Scientist: The target is a diguanylate cyclase from a Gemmatimonadota bacterium, possibly just one domain of it.

Target sequence: MDLTDSLLKRVLTDNETGLCNRNGFRLEVERTFERAQRYGFPVSIVTFRCDGGGSEALVQLARRFATAVRSSDCLARTGSCELRLLLTHEDAERTDLVVNRLGQLCRDFDELCPDGLRIESTVQDEPEREEFRRLLDDL

The starting minibinder has 65 residues: PEYSYEIEHVEGYYILYIKGLKIENGQVIGRKTVEIKTIPDKITKEEAEEILRKRYEEVVKEDNQ

Computed backbone of the complex, before any changes:
């Protein structure tokens, strides 16, 4: 690994979890959305927030989620209490199944996340959807 | 309605889901999960359903503002 690669990893990686950080996630989303528009496949972004927990709760969730997502997916820590998941080739129905599966990994997290896990997802299967563009602006 | 909710009882916990449907031009074009919450099963299912119903009403009201 050369110096440029080492510096990019520092800018693109959350060192507490080893996942992509916000910068790394944004780059992966931009690349993926360009491909999705060209080749015509759906892309989903799922946001998980654990506002009632601390950094410890989010790190624990990240570790569990990392074992349950595909290698083609991108899981990132995009904020102190926020994880985001990029799913490729997943429509709304399939995304809902993934969310339910991940939710079941949290069934014993009531002490770590007492306010519950808030989840929001957006599926892009049509170009120029306003909700999707708004999401990109917020990344 | 644009939103729905469901409850599961899994290995000592209730899992409460509130889910949204995405509707454009009168057609369902997808869905998203708005909120997942887990509660230990020390309460009855009826109590857990009431908690879910109250939270569902809050979510629907907030979205309609």
């Amino acid at each position: 690994m050369d110096l440029t690669d080492s510096l990019l990893k520092r800018v693109l990686t959350d060192n507490e979890t080893g996942l992509c950080n916000r910068n790394g996630f944004r780059l992966e989303v931009e690349r993926t959305f360009e491909r999705a528009q060209r080749y015509g496949f759906p892309v989903s972004i799922v946001t998980f927030r654990c506002d009632g927990g601390g950094s410890e709760a989010l790190v624990q969730l990240a570790r569990r989620f990392a074992t349950a997502v595909r290698s083609s997916d991108c899981l990132a820590r995009t904020g102190s209490c926020e994880l985001r998941l990029l799913l490729t080739h997943e429509d709304a129905e399939r995304t809902d199944l993934v969310v339910n599966r991940l939710g079941q990994l949290c069934r014993d997290f009531d002490e770590l996340c007492p306010d519950g896990l808030r989840i929001e997802s957006t599926v892009q299967d049509e170009p120029e959807r306003e909700e999707f563009r708004r999401l990109l602006d917020d990344l | 309605p644009e939103y729905s909710y469901e409850i599961e009882h899994v290995e000592g916990y209730y899992i409460l889901y509130i889910k949204g449907l995405k509707i454009e031009n009168g057609q369902v074009i997808g869905r998203k999960t708005v909120e997942i919450k887990t509660i230990p099963d020390k309460i009855t299912k009826e109590e857990a359903e009431e908690i879910l119903r109250k939270r569902y009403e809050e979510v629907v009201k907030e979205d309609n503002q």

Where is the site?

Colleague: It spans a target helix around D96 to Q104, a loop from R107 to P114, and a strand from D115 to S121. Every structure and outcome here is computed, with nothing measured.

Scientist: What do the binder substitutions Y13→R + Y17→E do to target engagement?

Colleague: Predicted engagement is about the same. Both put charges in place of aromatics on the binder's second strand, but neither version docks convincingly, so there are no reliable contacts to compare. The starting design remains the current lead.

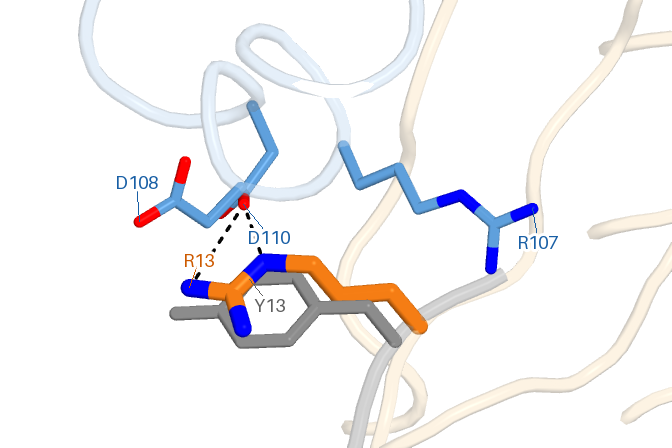
Y13→R near target R107, D108 and D110, with the old binder laid onto the new pose, the old side chain gray, the new one orange and target residues blue. Only one of the repeated predictions is pictured each time, with dashes for its possible hydrogen bonds; the text follows the consensus of the predictions, so the two can differ.

Scientist: True or false: K32→R + E35→Y binds about as well as the current lead?

Colleague: False; it is predicted to bind far better, and a credible pose appears. On the binder's third strand, R32 rests against target S121, while Y35 lies over target D115, G116 and L117 and hydrogen bonds to the D115 backbone. A ring may suit the flat surface at a glycine better than an acid beside an aspartate, though neither substitution is isolated. Both carry forward.

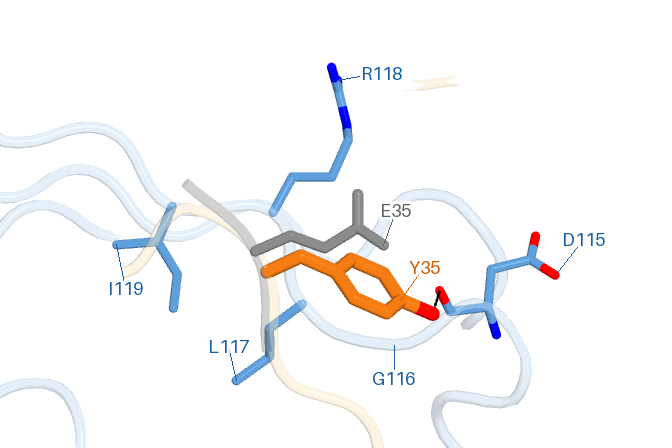
E35→Y beside target residues D115 to I119.

Scientist: Would I15→L + T38→S bind any differently?

Colleague: Yes, more strongly in the prediction. On the second strand, L15 keeps isoleucine's contact with target Q104 and adds R107. On the third, S38 keeps threonine's hydrogen bond to the target R107 backbone, trades one to C106 for one to D110, and leans on F109 instead of R107. The smaller serine may fit this loop better. Binder V10 also reaches target R107, and binder K19 bonds to target N100. This becomes the current lead.

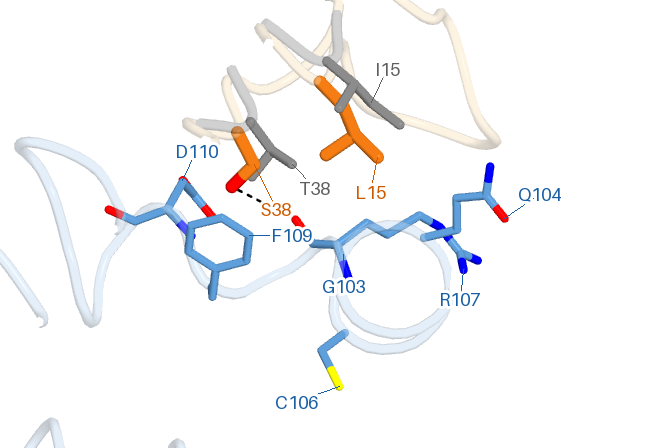
T38→S and I15→L with target Q104, C106, R107, F109 and D110.

Scientist: If the binder carries L15→I + Y17→F + Q27→K, does binding get stronger?

Colleague: No, it is expected to weaken greatly. I15 keeps the same partners, F17 moves from target N100 to G103, and position 27 has no lasting contact either way. The pose shifts, and although binder R31 gains a salt bridge with target D96, binder T33 loses its hold on D96 and V99. The contacts don't reveal which substitution causes that.

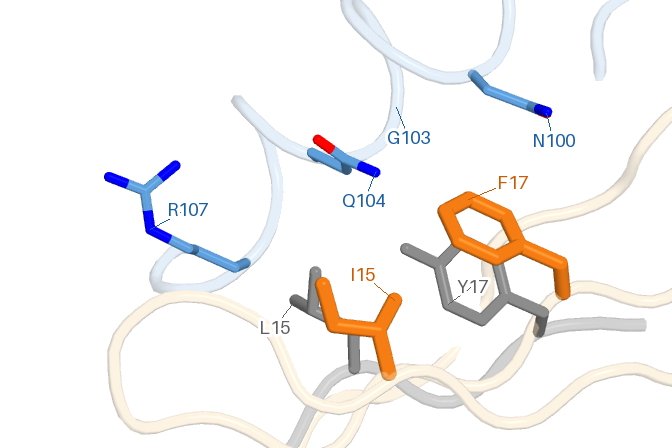
L15→I and Y17→F with target N100, G103, Q104 and R107.

Scientist: Is E11→A + R32→Y + T33→Q likely to hurt the interaction?

Colleague: Yes, severely in the model, and no dependable pose survives. In the current lead, binder loop residue E11 forms a salt bridge with target R107, which alanine cannot do. Binder T33 hydrogen bonds to target D96 and N100 and nestles against V99, where glutamine may be too long. R32 only grazes the target. Any of the three could contribute.

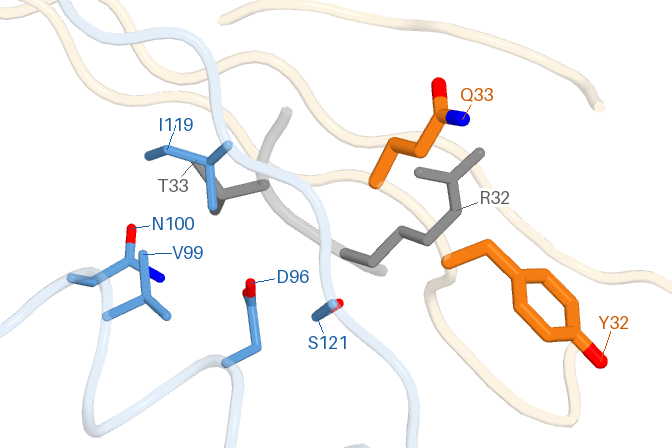
T33→Q and R32→Y, laid onto the earlier pose, with target D96, V99, N100, I119 and S121.

Scientist: What is the consequence of Y17→F + E58→K?

Colleague: Probably no real change in predicted engagement. F17 sits against target N100 as tyrosine does, suggesting the hydroxyl is dispensable. On the binder helix, K58 gives up glutamate's salt bridge with target R118. Binder R55 loses its links to target D51 and D115 but also leaves the like-charged R118, which may offset the losses. The current lead stays.

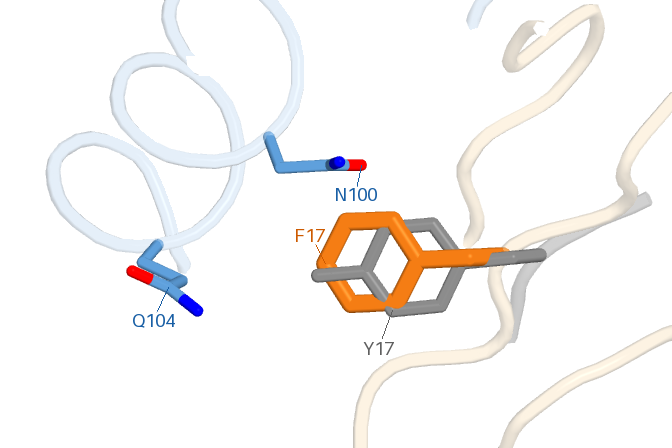
Y17→F beside target N100 and Q104.

Scientist: K19→E + V34→F + Y35→L binds about as well as the current lead. True or false?

Colleague: False; predicted binding is far worse. Binder K19 has a salt bridge with target D96 and a hydrogen bond to N100, and glutamate, likely repelled by D96, keeps neither. F34 touches target R118 but loses valine's backbone pairing with I119. L35 pairs with target L117 while giving up tyrosine's contacts with D115, G116 and R118. The pose slides, gaining bonds at target T122 and V123 but losing contacts with Q104.

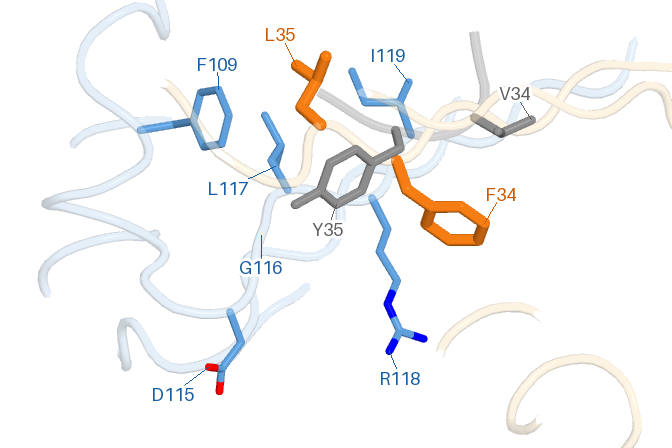
Y35→L and V34→F with target F109 and D115 to I119.

Scientist: Would K37→L + P40→D + E62→Q change binding?

Colleague: Yes, it is modelled as much weaker. On the third strand, K37 hydrogen bonds to the target P114 backbone and covers G116, whereas leucine only brushes that area. Binder P40 rests on target D110, so aspartate there brings like charges together. On the helix, Q62 loses glutamate's salt bridge with target R118. All three plausibly cost something.

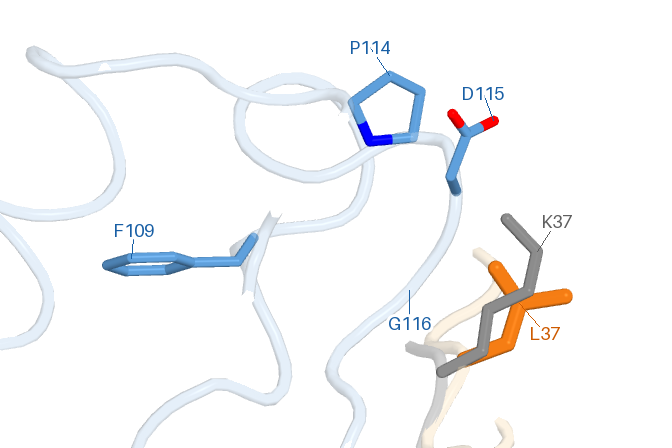
K37→L with target F109, P114, D115 and G116.

Scientist: Would D63→L + N64→L strengthen binding?

Colleague: No, the prediction is a large weakening. These positions end the binder helix and make no lasting target contact before or after. Yet the pose shifts, with binder T33 losing hydrogen bonds to target D96 and N100, and binder V10 moving from target R107 to Q104. Local contacts don't explain why.

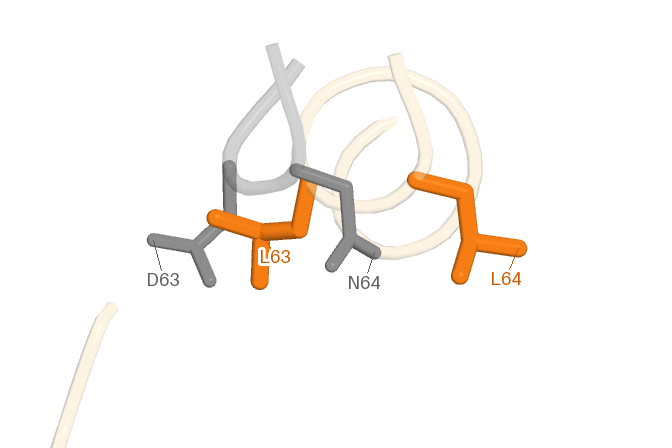
D63→L and N64→L, with the old binder laid onto the new pose and no target residue close enough to draw.

Scientist: Is Y13→F + L15→Y + E58→L likely to harm the interaction?

Colleague: Yes, it is predicted to do great harm. F13 keeps tyrosine's contact with target R107 but loses D108, and L58 drops the salt bridge with target R118. Y15 still meets target Q104 and R107, though its bulk may push the binder aside. The pose does shift, loosening binder T33 from target D96 and V99.

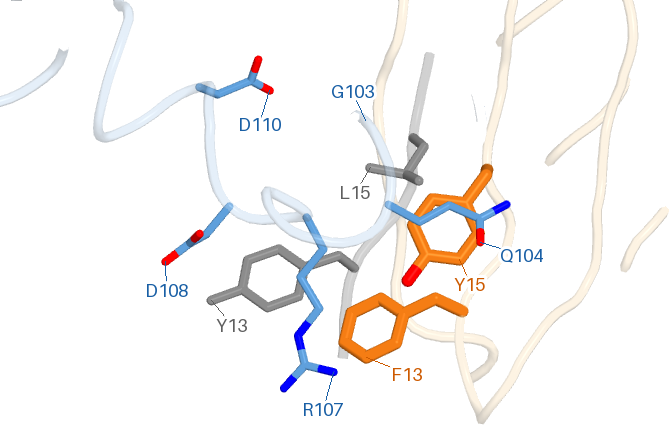
L15→Y and Y13→F with target G103, Q104, R107, D108 and D110.

Scientist: How does L15→I + Y17→F + E58→K affect engagement?

Colleague: Predicted engagement is stronger, and this becomes the current lead. I15 and F17 keep their predecessors' partners, the helix contacts at 55 and 58 are lost as before, and binder K37 gains a hydrogen bond to the target D110 backbone. Only L15→I separates this from the earlier Y17→F + E58→K design, so isoleucine helps in this setting, perhaps because branched side chains favor strands. The same two strand substitutions fare badly with Q27→K, so context matters.

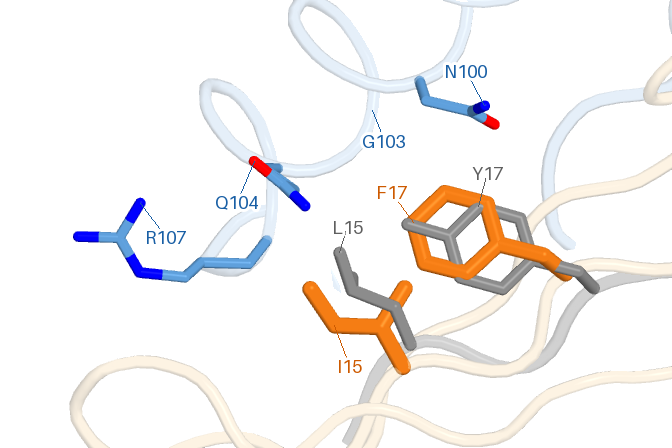
L15→I and Y17→F with target N100, G103, Q104 and R107.

Scientist: True or false: R32→Y + I39→K + R55→L and the current lead bind about equally?

Colleague: False; computed binding is far worse, with no trustworthy pose. The old contacts are all faint: R32 with target D96 and S121, I39 with D110, and R55 with P114 to G116. They don't explain the collapse. Both designs with Y32 lose the pose, which makes it a suspect, though it never appears alone.

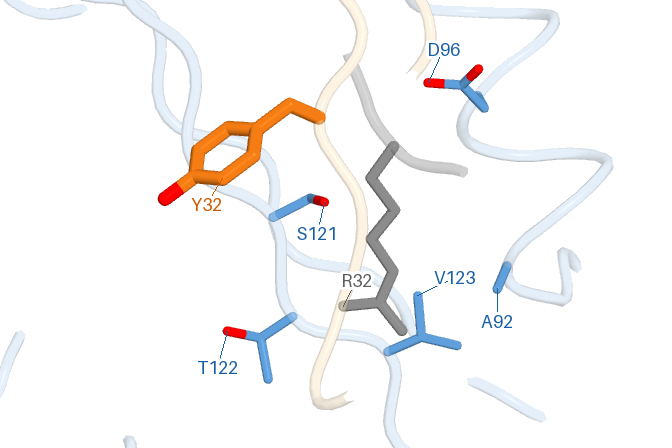
R32→Y, laid onto the earlier pose, with target A92, D96, S121, T122 and V123.

Scientist: Would F17→Y + K37→F make a difference to binding?

Colleague: Yes, it is expected to be far weaker. Y17 only skims target N100. F37 still covers target G116 but cannot make lysine's hydrogen bonds to the D110 and P114 backbones. Binder K19 also lets go of target N100, and binder Y35 of L117. Since earlier leads tolerate Y17, losing the lysine seems the likelier cause.

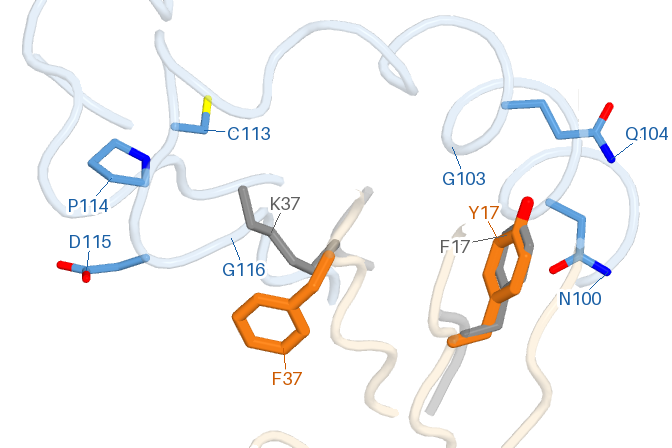
K37→F and F17→Y with target N100, G103, Q104 and C113 to G116.

Scientist: With I15→V + K19→R + V34→A, does binding get stronger?

Colleague: No, predicted binding falls sharply and the docking becomes unreliable. The substitutions look mild, but each alters an interface residue. Valine has less reach toward target Q104 and R107, arginine may not reproduce lysine's fit between D96 and N100, and alanine may weaken the strand that pairs with target I119.

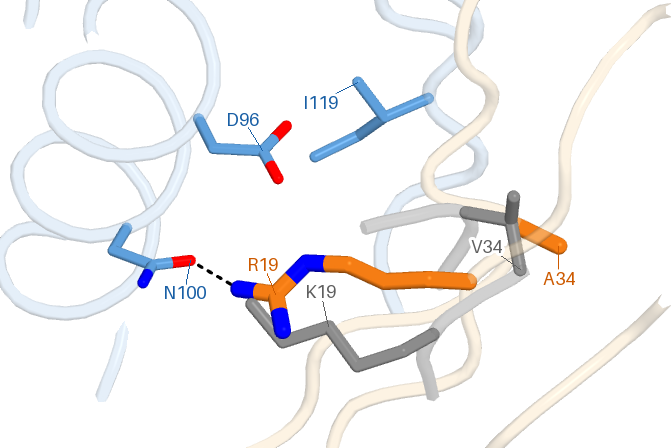
K19→R and V34→A with target D96, N100 and I119.

Scientist: Is G20→E + K22→E + D63→L likely to hurt?

Colleague: No, it is predicted to help, and it becomes the current lead. None of these positions, two on the second strand and one on the helix, holds onto the target before or after, so contacts don't explain the gain. Replacing glycine might steady the strand. The result also suggests that L63 is tolerable, at least without L64.

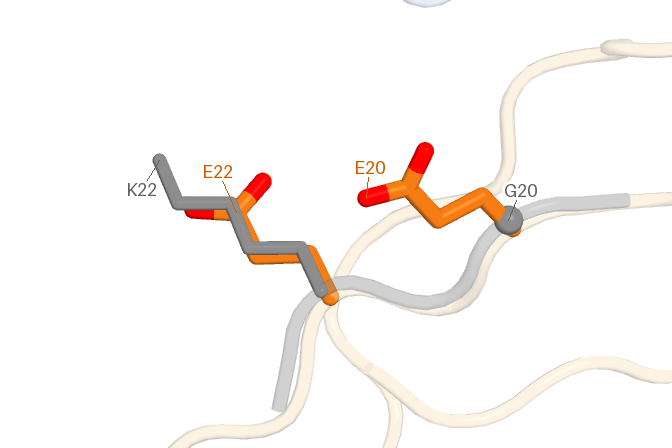
G20→E and K22→E, with no target residue close enough to draw.

Scientist: What does Y13→D + R55→M + E62→A do to engagement?

Colleague: Predicted engagement is weaker, so the current lead stays. D13 still touches target R107 and bonds to the D108 backbone, but puts an acid beside that aspartate. M55 loses arginine's faint contacts, and A62 loses the salt bridge with target R118. Binder E11 also loses its bridge with target R107. Small gains elsewhere apparently don't compensate.

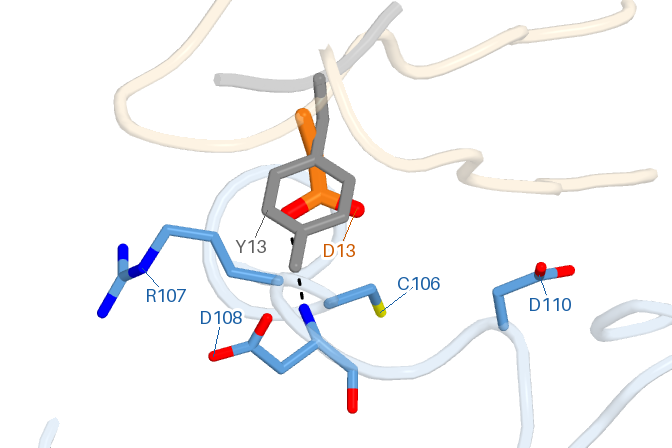
Y13→D with target C106, R107, D108 and D110.

Scientist: V34→T + Y35→R + K37→F binds about as well as the current lead. True or false?

Colleague: False; it is predicted to bind worse. T34 keeps the backbone pairing with target I119. R35 keeps the hydrogen bond to target D115, but loses L117 and places a positive charge beside R118. F37 again forfeits lysine's backbone bonds, and the bridge from binder E11 to target R107 goes too.

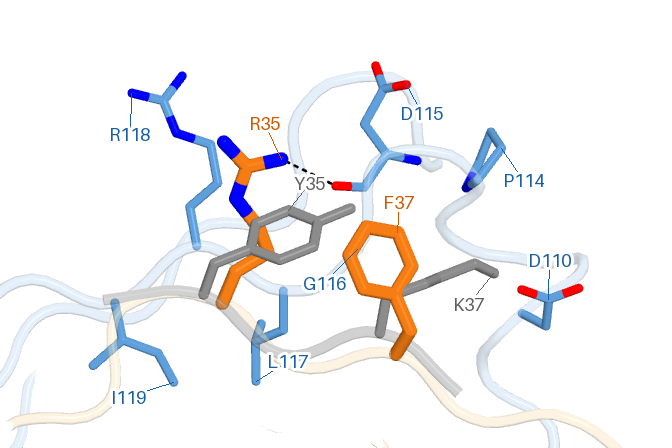
Y35→R and K37→F with target D110 and P114 to I119.

Scientist: Which design is best overall?

Colleague: The one that adds G20→E + K22→E + D63→L, which also carries Y17→F, K32→R, E35→Y, T38→S and E58→K, with I15 restored. It is predicted to bind far better than the start, through a confidently modelled interface.

Final sequence: PEYSYEIEHVEGYYILFIKELEIENGQVIGRRTVYIKSIPDKITKEEAEEILRKRYEKVVKELNQ

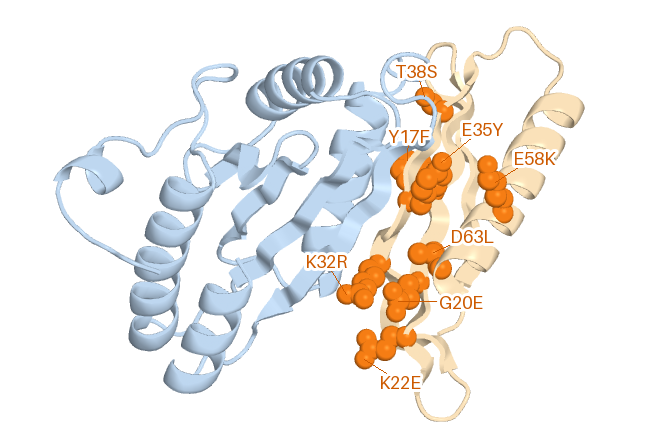
The final complex, with the target pale blue, the binder pale orange and side chains that differ from the start as orange spheres.

Scientist: So what does this target want from a binder?

Colleague: The predictions favor a strand laid along the target's own, with binder V34 and I36 pairing backbones with target I119 and L117. That strand does best with arginine at 32 near target S121, aromatic Y35 over D115 to R118, and K37 and small, polar S38 bonding to the loop backbone.

Against the target helix, they favor binder T33 and K19 at D96 and N100, a ring at 17, and a medium aliphatic side chain at 15. Binder V10, Y13 and acidic E11 gather around target R107, while binder E62 pairs with target R118.

They disfavor designs that put acids at binder 13, 19 or 40 near target aspartates, arginine at 35, tyrosine at 15 or 32, or hydrophobic residues at 37. These preferences come from combined substitutions, so each is an inference, and even positions away from the interface may move the pose.